# Designing an antibody Fv against dodecin

The target is dodecin, a bacterial flavoprotein.

Target sequence: MSHHTYKIIELVGSSPIGTDDAIKSAIAKASLTVKHLEWFEVVETRGHIVDGAVAHFQVTLKVGFRIED

Starting Fv, with each chain numbered sequentially: VH: EVQLVQSGAEVKKPGSSVKVSCKASGGIFKNYSFSWVRQAPGQGLEWMGAIMVAFNILNYAQKFQGRVTITADESTSTAYMELSSLRSEDTAVYYCARSRLGGEALEYWGQGTLVTVSS VL: NFMLTQPHSVSESPGKTVTISCTRSSGSIEDVWVQWYQQRPGSAPTTVIYEDDKRPSGVPDRFSGSIDSSSNSASLTISGLKTEDEADYYCQSYDSVTDAKVFGGGTKLTVL

Predicted complex (target, then binder):
């Protein structure tokens, strides 16, 4: 097993559709600028409520990525 | 088999608009991003914008902001690019290209659509 | 906002090796992936290198990609040149400030 060093970034995904969509879209966006994304951890789920309805789902993630040597 | 089939060549007058279609086959349409790239005669490639279909996330190159509209129709597996306020310098071949969501490589390309803008 | 600068043209004899450079004007080239595309006259581009140094299925192993952090550049190397390699070649990267894909100006490869 190789020794690898990882960094963690924190993202907030937002979606009017659902928490899975918020997570997937945040990861897709981050992948455009960060190489080697390998795992995520949901820190919390929040939502924005308007007129008694959920307007957006908001998910805070920690995403781990490998540092290249 | 992955194919991107674009609509036919167009001749347009300055000030008008053009809408180019790109019908995709192979894979699940919404799991992809579609870019539009143009190439003026004798010139290099120029990225115009893209849509991540599943998320309806749009990115436009600054040069085209306000003139380009990119859309996608999941029911027909078709991406569209509309360019308004056409000028003669918009004469080019317009390509659609497919990438994975979160991927930067334009893995598959359409055949190109020639748009000619002349008075 | 950055530019990717490529030589306008390069030429080399069949069987030899050519290297096409792609220099990023600002920001680190190693922070995001670099792709290379081949375009033959009258045809749509095709990918020959993605994610810095990976080849799509069907691309010969004589095509290779590399990154040089010290010169802030990417390179496409084609060994064992064949006349069929005569084409325009474009590098491509990503600008995280503008959320845009950026192409280099292109390099015409002539095989003499």
């Amino acid at each position: 097993m190789s020794h690898h060093t990882y960094k963690i970034i924190e993202l907030v995904g937002s979606s009017p559709i659902g928490t899975d969509d918020a997570i997937k879209s945040a990861i897709a966006k981050a992948s455009l600028t960060v190489k080697h994304l390998e795992w995520f951890e949901v820190v919390e789920t929040r939502g924005h409520i308007v007129d008694g309805a959920v307007a957006h789902f908001q998910v805070t993630l920690k995403v781990g990525f490998r540092i290249e040597d | 088999e992955v194919q991107l089939v674009q609509s036919g060549a167009e001749v347009k007058k300055p000030g008008s608009s053009v809408k180019v279609s790109c019908k995709a086959s192979g894979g699940i349409f919404k799991n992809y991003s579609f870019s539009w790239v143009r190439q003026a005669p004798g010139q290099g490639l120029e990225w115009m914008g893209a849509i991540m279909v599943a998320f309806n996330i749009l990115n436009y190159a600054q040069k085209f902001q306000g003139r380009v509209t990119i859309t996608a129709d999941e029911s027909t597996s078709t991406a569209y690019m509309e360019l308004s306020s056409l000028r003669s310098e918009d004469t080019a071949v317009y390509y659609c290209a497919r990438s994975r969501l979160g991927g930067e490589a334009l893995e598959y390309w359409g055949q190109g659509t020639l748009v000619t803008v002349s008075s | 906002n950055f530019m990717l600068t490529q030589p306008h043209s390069v030429s080399e004899s069949p069987g030899k090796t050519v290297t096409i450079s792609c220099t990023r004007s600002s920001g680190s080239i190693e922070d995001v992936w670099v792709q290379w595309y081949q375009q033959r006259p009258g045809s749509a581009p095709t990918t020959v290198i993605y994610e810095d140094d990976k080849r799509p299925s069907g691309v010969p192993d004589r095509f290779s990609g590399s990154i040089d952090s010290s010169s802030n550049s990417a390179s496409l190397t084609i060994s064992g040149l064949k006349t069929e390699d005569e084409a325009d070649y474009y590098c491509q990267s990503y600008d995280s400030v503008t959320d845009a894909k950026v192409f280099g100006g292109g390099t015409k490869l002539t095989v003499l």

All structures and binding effects here are computed predictions; none are measured.

## Design 1: light-chain E30D

Predicted binding strength for the light-chain E30D variant is far lower than for the parent sequence, here the starting Fv. Light-chain Glu30, in CDR-L1, makes a backbone hydrogen bond to target Lys35. Aspartate keeps the charge and is only one methylene shorter, yet the variant has no reliable bound structure. The contact alone does not explain so large a drop, and Glu30 stays.

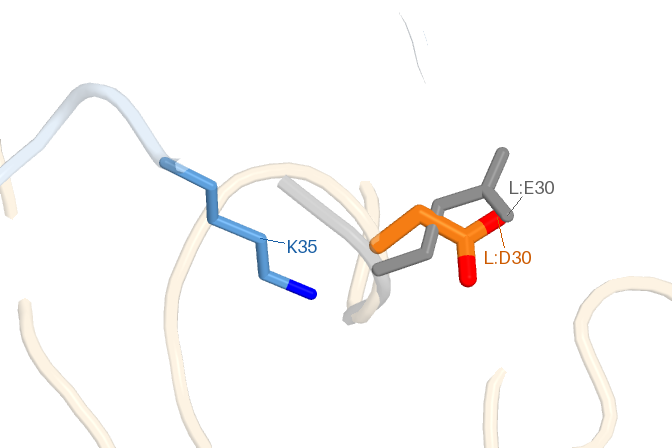
Light-chain E30D overlaid on the parent pose, with the old side chain in gray, the new one in orange and target Lys35 in blue. Only one of the repeated predictions is pictured each time, with dashes for its possible hydrogen bonds; a bond that most other predictions lack is treated as absent in the text.

## Design 2: light-chain V32N and D99E

Following light-chain V32N and D99E, modelled binding is essentially unaltered. In CDR-L1, Val32 rests against target Thr33, whereas the more polar asparagine only grazes target Leu32, Thr33 and Lys35. In CDR-L3, glutamate preserves the salt bridge that Asp99 makes with target Lys29. Both mutations may be neutral, or their effects may cancel. The parent sequence is unchanged.

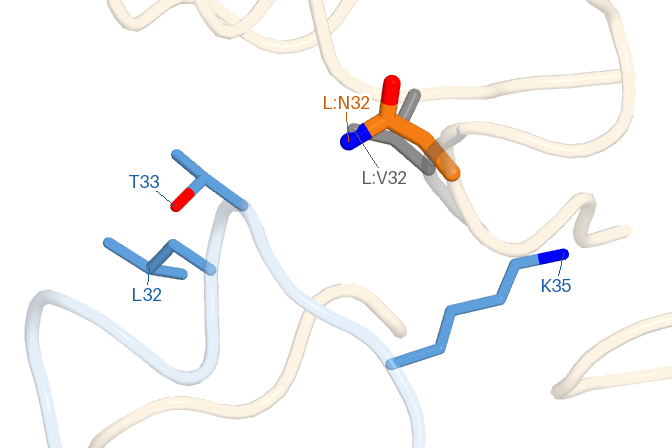
Light-chain V32N beside target Leu32, Thr33 and Lys35.

## Design 3: light-chain W33H

With light-chain W33H, predicted binding worsens sharply. Trp33 is a framework residue that lies against target Lys35 and His36. With histidine there, the Fv cannot be placed on the target with confidence. A small, polar ring probably cannot replace the broad surface that tryptophan offers these two residues. The mutation is dropped.

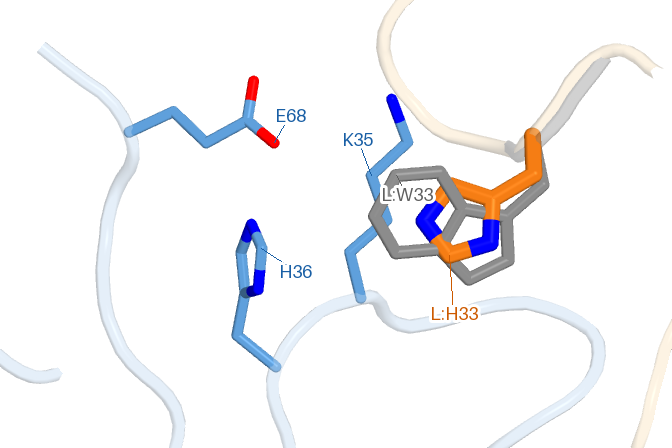
Light-chain W33H overlaid on the parent pose, near target Lys35, His36 and Glu68.

## Design 4: light-chain V32Y

The light-chain V32Y variant shows a large loss in computed affinity. Valine fits compactly against target Thr33, and the tyrosine variant yields no dependable complex. Since asparagine is tolerated here in design 2, size is a likelier problem than polarity: there may be no room for an aromatic ring. Light-chain Val32 remains.

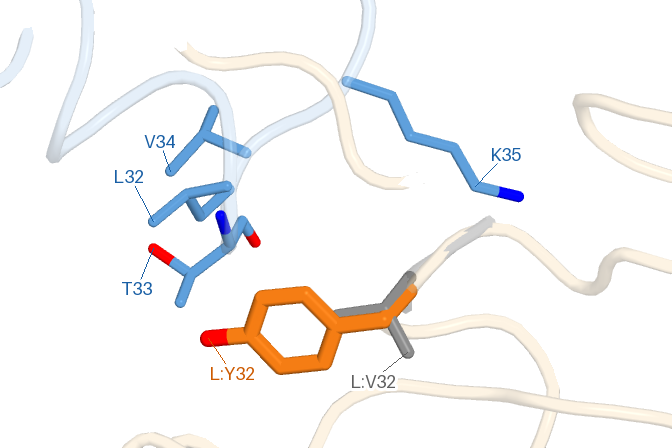
Light-chain V32Y overlaid on the parent pose, with target Leu32, Thr33, Val34 and Lys35.

## Design 5: heavy-chain M52F and light-chain V32I

Heavy-chain M52F with light-chain V32I is predicted to be strongly unfavorable for binding. Met52, in CDR-H2, covers target Ala28 and Leu32, a hydrophobic patch on a helix, while light-chain Val32 meets target Thr33. The variant's binding mode is uncertain. Both replacements are hydrophobic but bulkier, and phenylalanine lacks methionine's flexibility, so crowding is plausible. Either mutation could be responsible, and neither is kept.

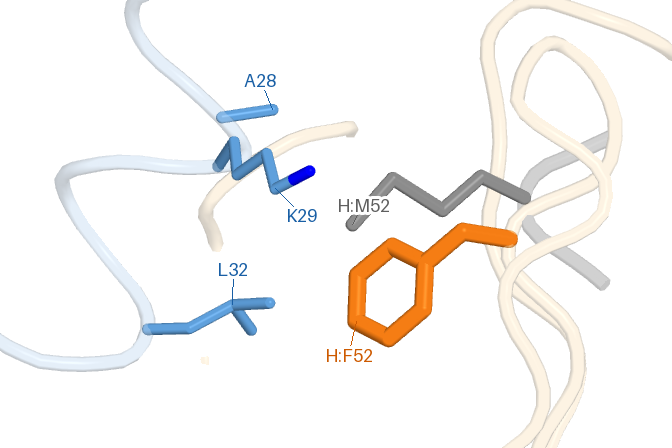
Heavy-chain M52F beside target Ala28, Lys29 and Leu32.

## Design 6: light-chain E30G

Predicted affinity following light-chain E30G turns out higher. Glycine retains the backbone hydrogen bond to target Lys35, so that bond does not need the glutamate side chain. Elsewhere, light-chain Asp52 now sits near target Glu68, a pairing of like charges that is unlikely to help.

The contacts therefore do not explain the gain. Perhaps this position acts through loop shape, with glycine easing CDR-L1 into a conformation that glutamate tolerates and aspartate disturbs. E30G joins the parent sequence.

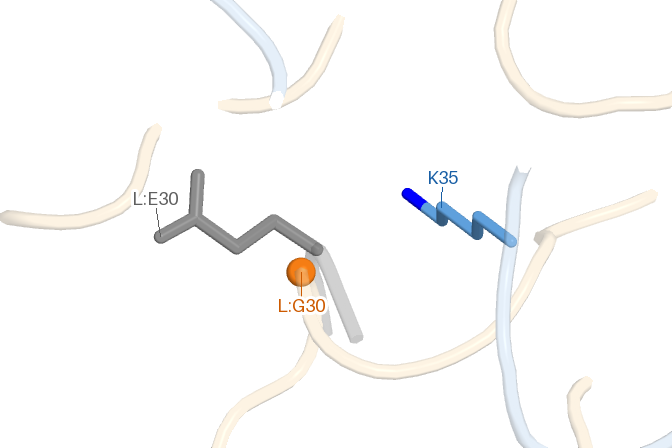
Light-chain E30G beside target Lys35.

## Design 7: heavy-chain N59K and light-chain D52L

With heavy-chain N59K and light-chain D52L, expected binding strength is far lower than for the parent sequence. Asp52, in CDR-L2, forms a salt bridge with target Lys35, and Asn59, in CDR-H2, brushes target Lys29. No convincing complex emerges for the variant. Leucine would relieve any repulsion from target Glu68 but forfeit the salt bridge, while the new lysine would bring positive charge toward target Lys29. Either could hurt, and both are discarded.

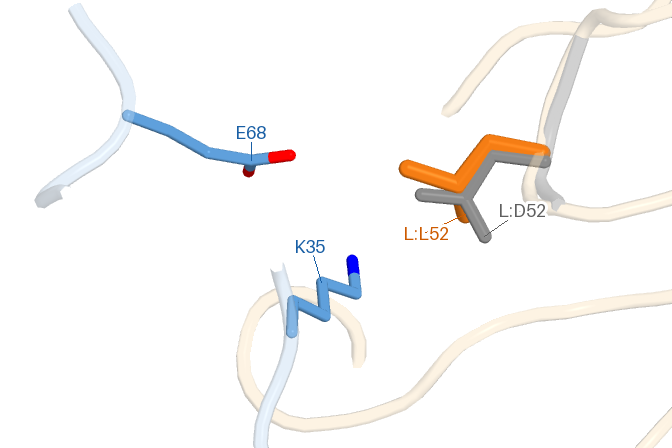
Light-chain D52L overlaid on the parent pose, near target Lys35 and Glu68.

## Design 8: light-chain Y94W and D99N

Following light-chain Y94W and D99N, modelled binding is greatly reduced. Both positions are in CDR-L3, where Tyr94 leans on target Leu32 and Thr33 and Asp99 pairs with the charge of target Lys29. The new contacts cannot be assigned reliably. Tryptophan may be too large, and neutral asparagine cannot form a salt bridge, but this design does not separate the two effects. Neither mutation carries forward.

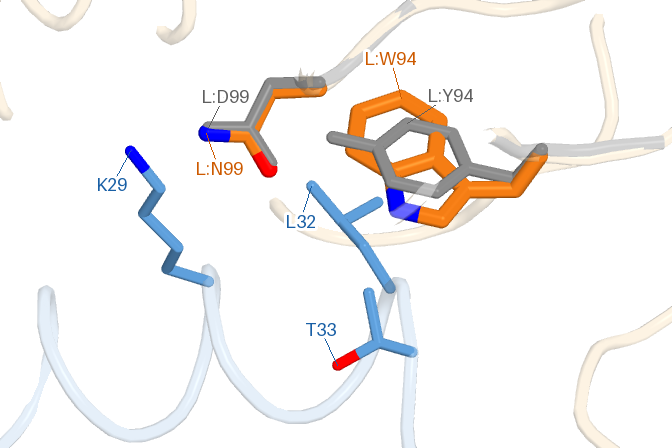
Light-chain Y94W and D99N overlaid on the parent pose, with target Lys29, Leu32 and Thr33.

## Design 9: heavy-chain M52E

The mutation here is heavy-chain M52E, and predicted binding worsens severely. Methionine supplies a nonpolar surface for target Ala28 and Leu32, and with glutamate the Fv finds no well-defined placement. The two side chains are similar in length, which points to chemistry: burying a carboxylate on this patch would strip away its water with little in return. The parent sequence keeps methionine.

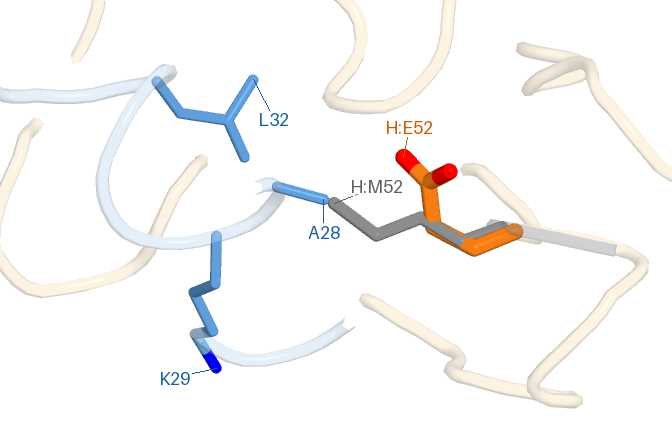
Heavy-chain M52E overlaid on the parent pose, near target Ala28, Lys29 and Leu32.

## Design 10: light-chain W33T

The light-chain W33T variant suffers a large loss in computed affinity. The tryptophan contact with target Lys35 and His36 is removed, and no trustworthy bound structure remains. Threonine is short and branched, probably unable to span both residues. As with histidine, the result suggests that the large ring matters, so tryptophan stays.

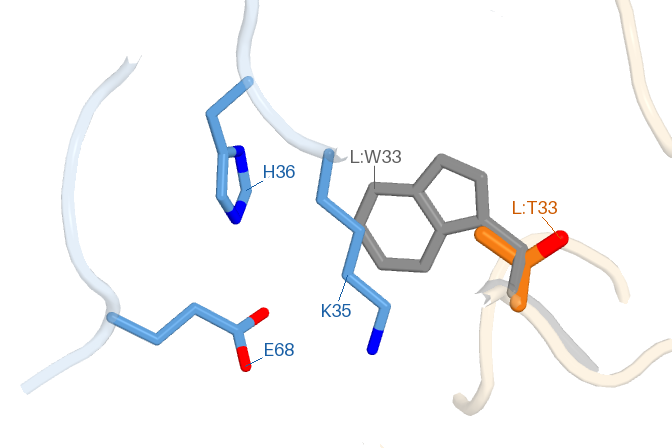
Light-chain W33T overlaid on the parent pose, with target Lys35, His36 and Glu68.

## Design 11: light-chain V32W and W33Y

Light-chain V32W with W33Y is predicted to be very unfavorable for binding. The original pair covers target Thr33, Lys35 and His36, while the new pair leaves the complex unresolved. Tyrosine keeps an aromatic ring at position 33, but it arrives with a tryptophan at position 32, where design 4 already argues against bulk. Whether W33Y alone is tolerated remains open, and both mutations are set aside.

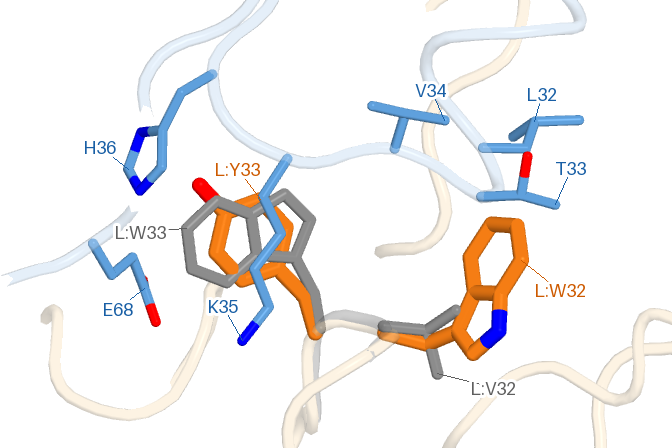
Light-chain V32W and W33Y overlaid on the parent pose, with target Leu32 through His36 and Glu68.

## Design 12: light-chain W33N and Y94K

Predicted affinity following light-chain W33N and Y94K turns out much lower. Two aromatic contacts go at once, light-chain Trp33 on target Lys35 and His36, and light-chain Tyr94 on target Leu32 and Thr33. The variant has no clear docking geometry. Asparagine offers much less surface, and lysine adds positive charge near a site already rich in lysines, so both may contribute. The parent sequence stands.

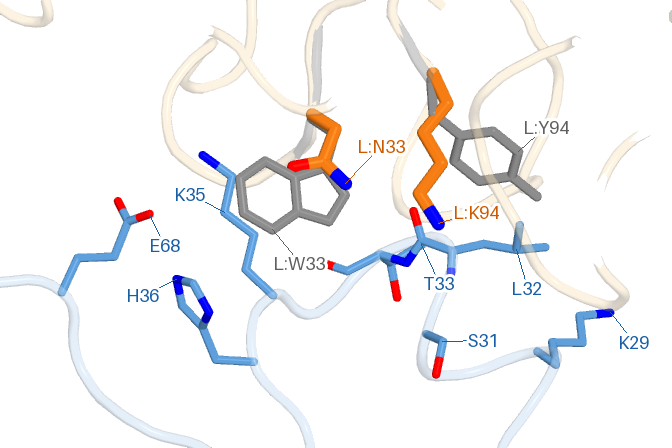
Light-chain W33N and Y94K overlaid on the parent pose, among target residues including Lys29, Leu32, Thr33, Lys35 and His36.

## Design 13: heavy-chain F55R and light-chain S96K

Modelled binding strength with heavy-chain F55R and light-chain S96K is far below that of the parent sequence. Phe55, in CDR-H2, lies along the target helix at Asp21, Lys24 and Ser25, and Ser96, in CDR-L3, tucks against target Thr33. The variant's structure is too uncertain to read. Arginine could in principle pair with target Asp21, but two long cations may fit poorly and be repelled by the target's lysines. Neither mutation is tested alone, and neither is kept.

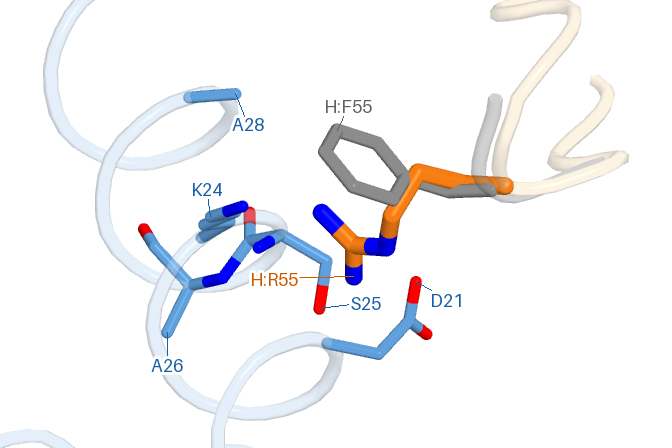
Heavy-chain F55R overlaid on the parent pose, with target Asp21, Lys24, Ser25, Ala26 and Ala28.

## Design 14: light-chain K101R

Following light-chain K101R, predicted binding is enhanced. This CDR-L3 position makes only glancing contact with target Leu32, before and after, so the contacts offer no explanation. Arginine keeps the positive charge and can donate more hydrogen bonds, which might steady the loop. K101R becomes part of the parent sequence.

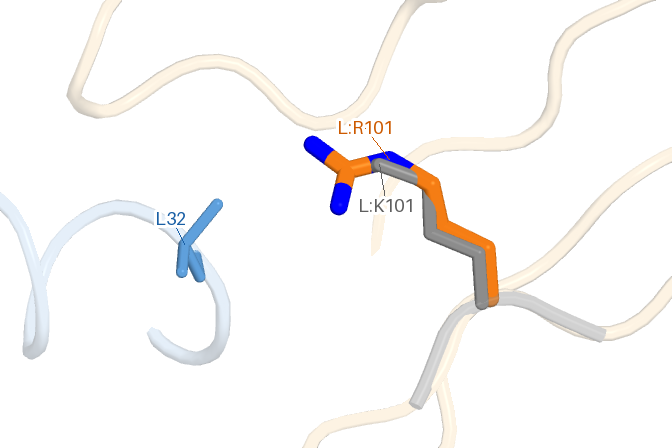
Light-chain K101R near target Leu32.

## Design 15: heavy-chain E104T and light-chain D99E

With heavy-chain E104T and light-chain D99E, computed binding improves. In the current parent sequence, light-chain Asp99 only just reaches target Lys29. The longer glutamate restores the salt bridge and also rests on target Thr33. In CDR-H3, Glu104 presses against target Leu32, whereas threonine makes no consistent target contact. Light-chain Tyr94 also loosens its hold on that leucine.

The salt bridge may help, as may removing a charge from beside a hydrophobic residue. D99E brings no net gain with a different partner in design 2, so neither mutation can take sole credit. Both carry forward.

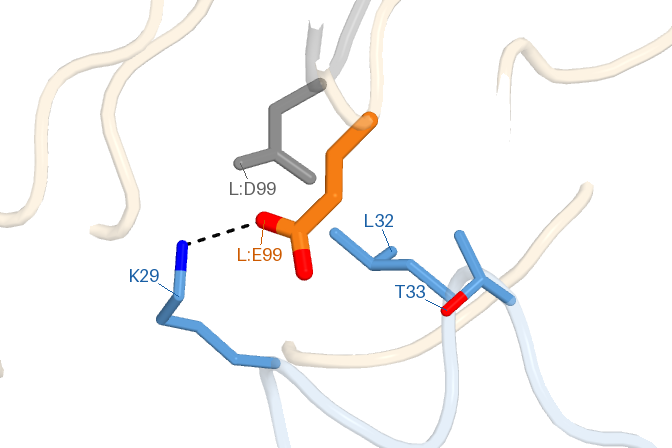
Light-chain D99E beside target Lys29, Leu32 and Thr33.

## Design 16: light-chain Y94M and T98E

The variant with light-chain Y94M and T98E shows a gain in predicted affinity. In CDR-L3, Tyr94 by now only skims target Leu32 and Thr33, and methionine lightly touches the leucine alone. Position 98 has no persistent target contact with either side chain. Meanwhile, heavy-chain Thr104 settles onto target Leu32, and light-chain Glu99 gives up its packing against target Thr33.

A flexible methionine may let the loops repack, and extra negative charge may suit the lysine-rich site, but the two contributions cannot be separated. Both mutations are kept.

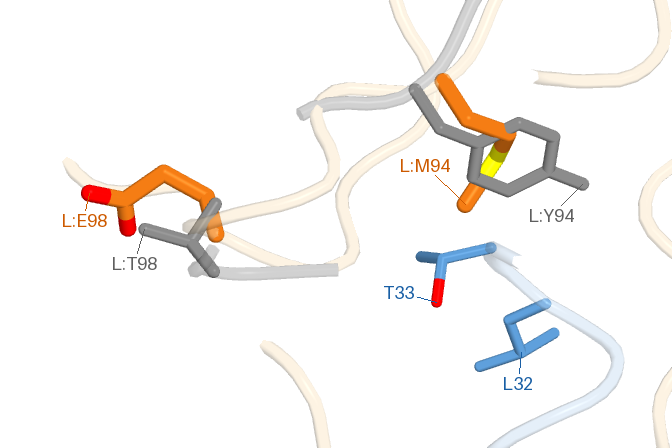
Light-chain Y94M and T98E with target Leu32 and Thr33.

## The resulting sequence

Design 16 is the best of the series, with far better predicted binding than the starting Fv. It carries heavy-chain E104T and light-chain E30G, Y94M, T98E, D99E and K101R.

Final sequence: VH: EVQLVQSGAEVKKPGSSVKVSCKASGGIFKNYSFSWVRQAPGQGLEWMGAIMVAFNILNYAQKFQGRVTITADESTSTAYMELSSLRSEDTAVYYCARSRLGGTALEYWGQGTLVTVSS VL: NFMLTQPHSVSESPGKTVTISCTRSSGSIGDVWVQWYQQRPGSAPTTVIYEDDKRPSGVPDRFSGSIDSSSNSASLTISGLKTEDEADYYCQSMDSVEEARVFGGGTKLTVL

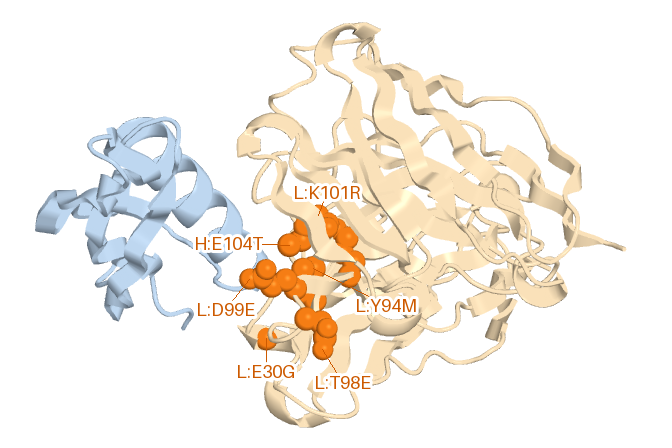
The final complex, with the target in pale blue, the Fv in pale orange and side chains that differ from the start as orange spheres.

## What dodecin wants from a binder

The predictions favor nonpolar cover for the target helix. Heavy-chain Met52 sits on target Ala28 and Leu32, heavy-chain Phe55 lies over target Asp21, Lys24 and Ser25, and the uncharged heavy-chain Thr104 also meets the leucine. Target Thr33 appears to suit small neighbors, namely light-chain Val32 and Ser96. Target Lys35 and His36 call for the broad ring of light-chain Trp33.

They also favor partners for the target's lysines. Light-chain Asp52 and Glu99 form salt bridges with target Lys35 and Lys29, respectively, and light-chain Gly30 adds a backbone hydrogen bond to the former. That glycine and light-chain Arg101 are each favored as single mutations, while the other retained mutations are supported only in pairs.

The clearest things to avoid are glutamate at heavy-chain position 52 and, in the light chain, aspartate at 30, a bulky ring at 32 and smaller side chains at 33. Paired mutations suggest, less firmly, that a binder should also avoid neutralizing its salt-bridging acids or adding positive charge opposite the target's lysines.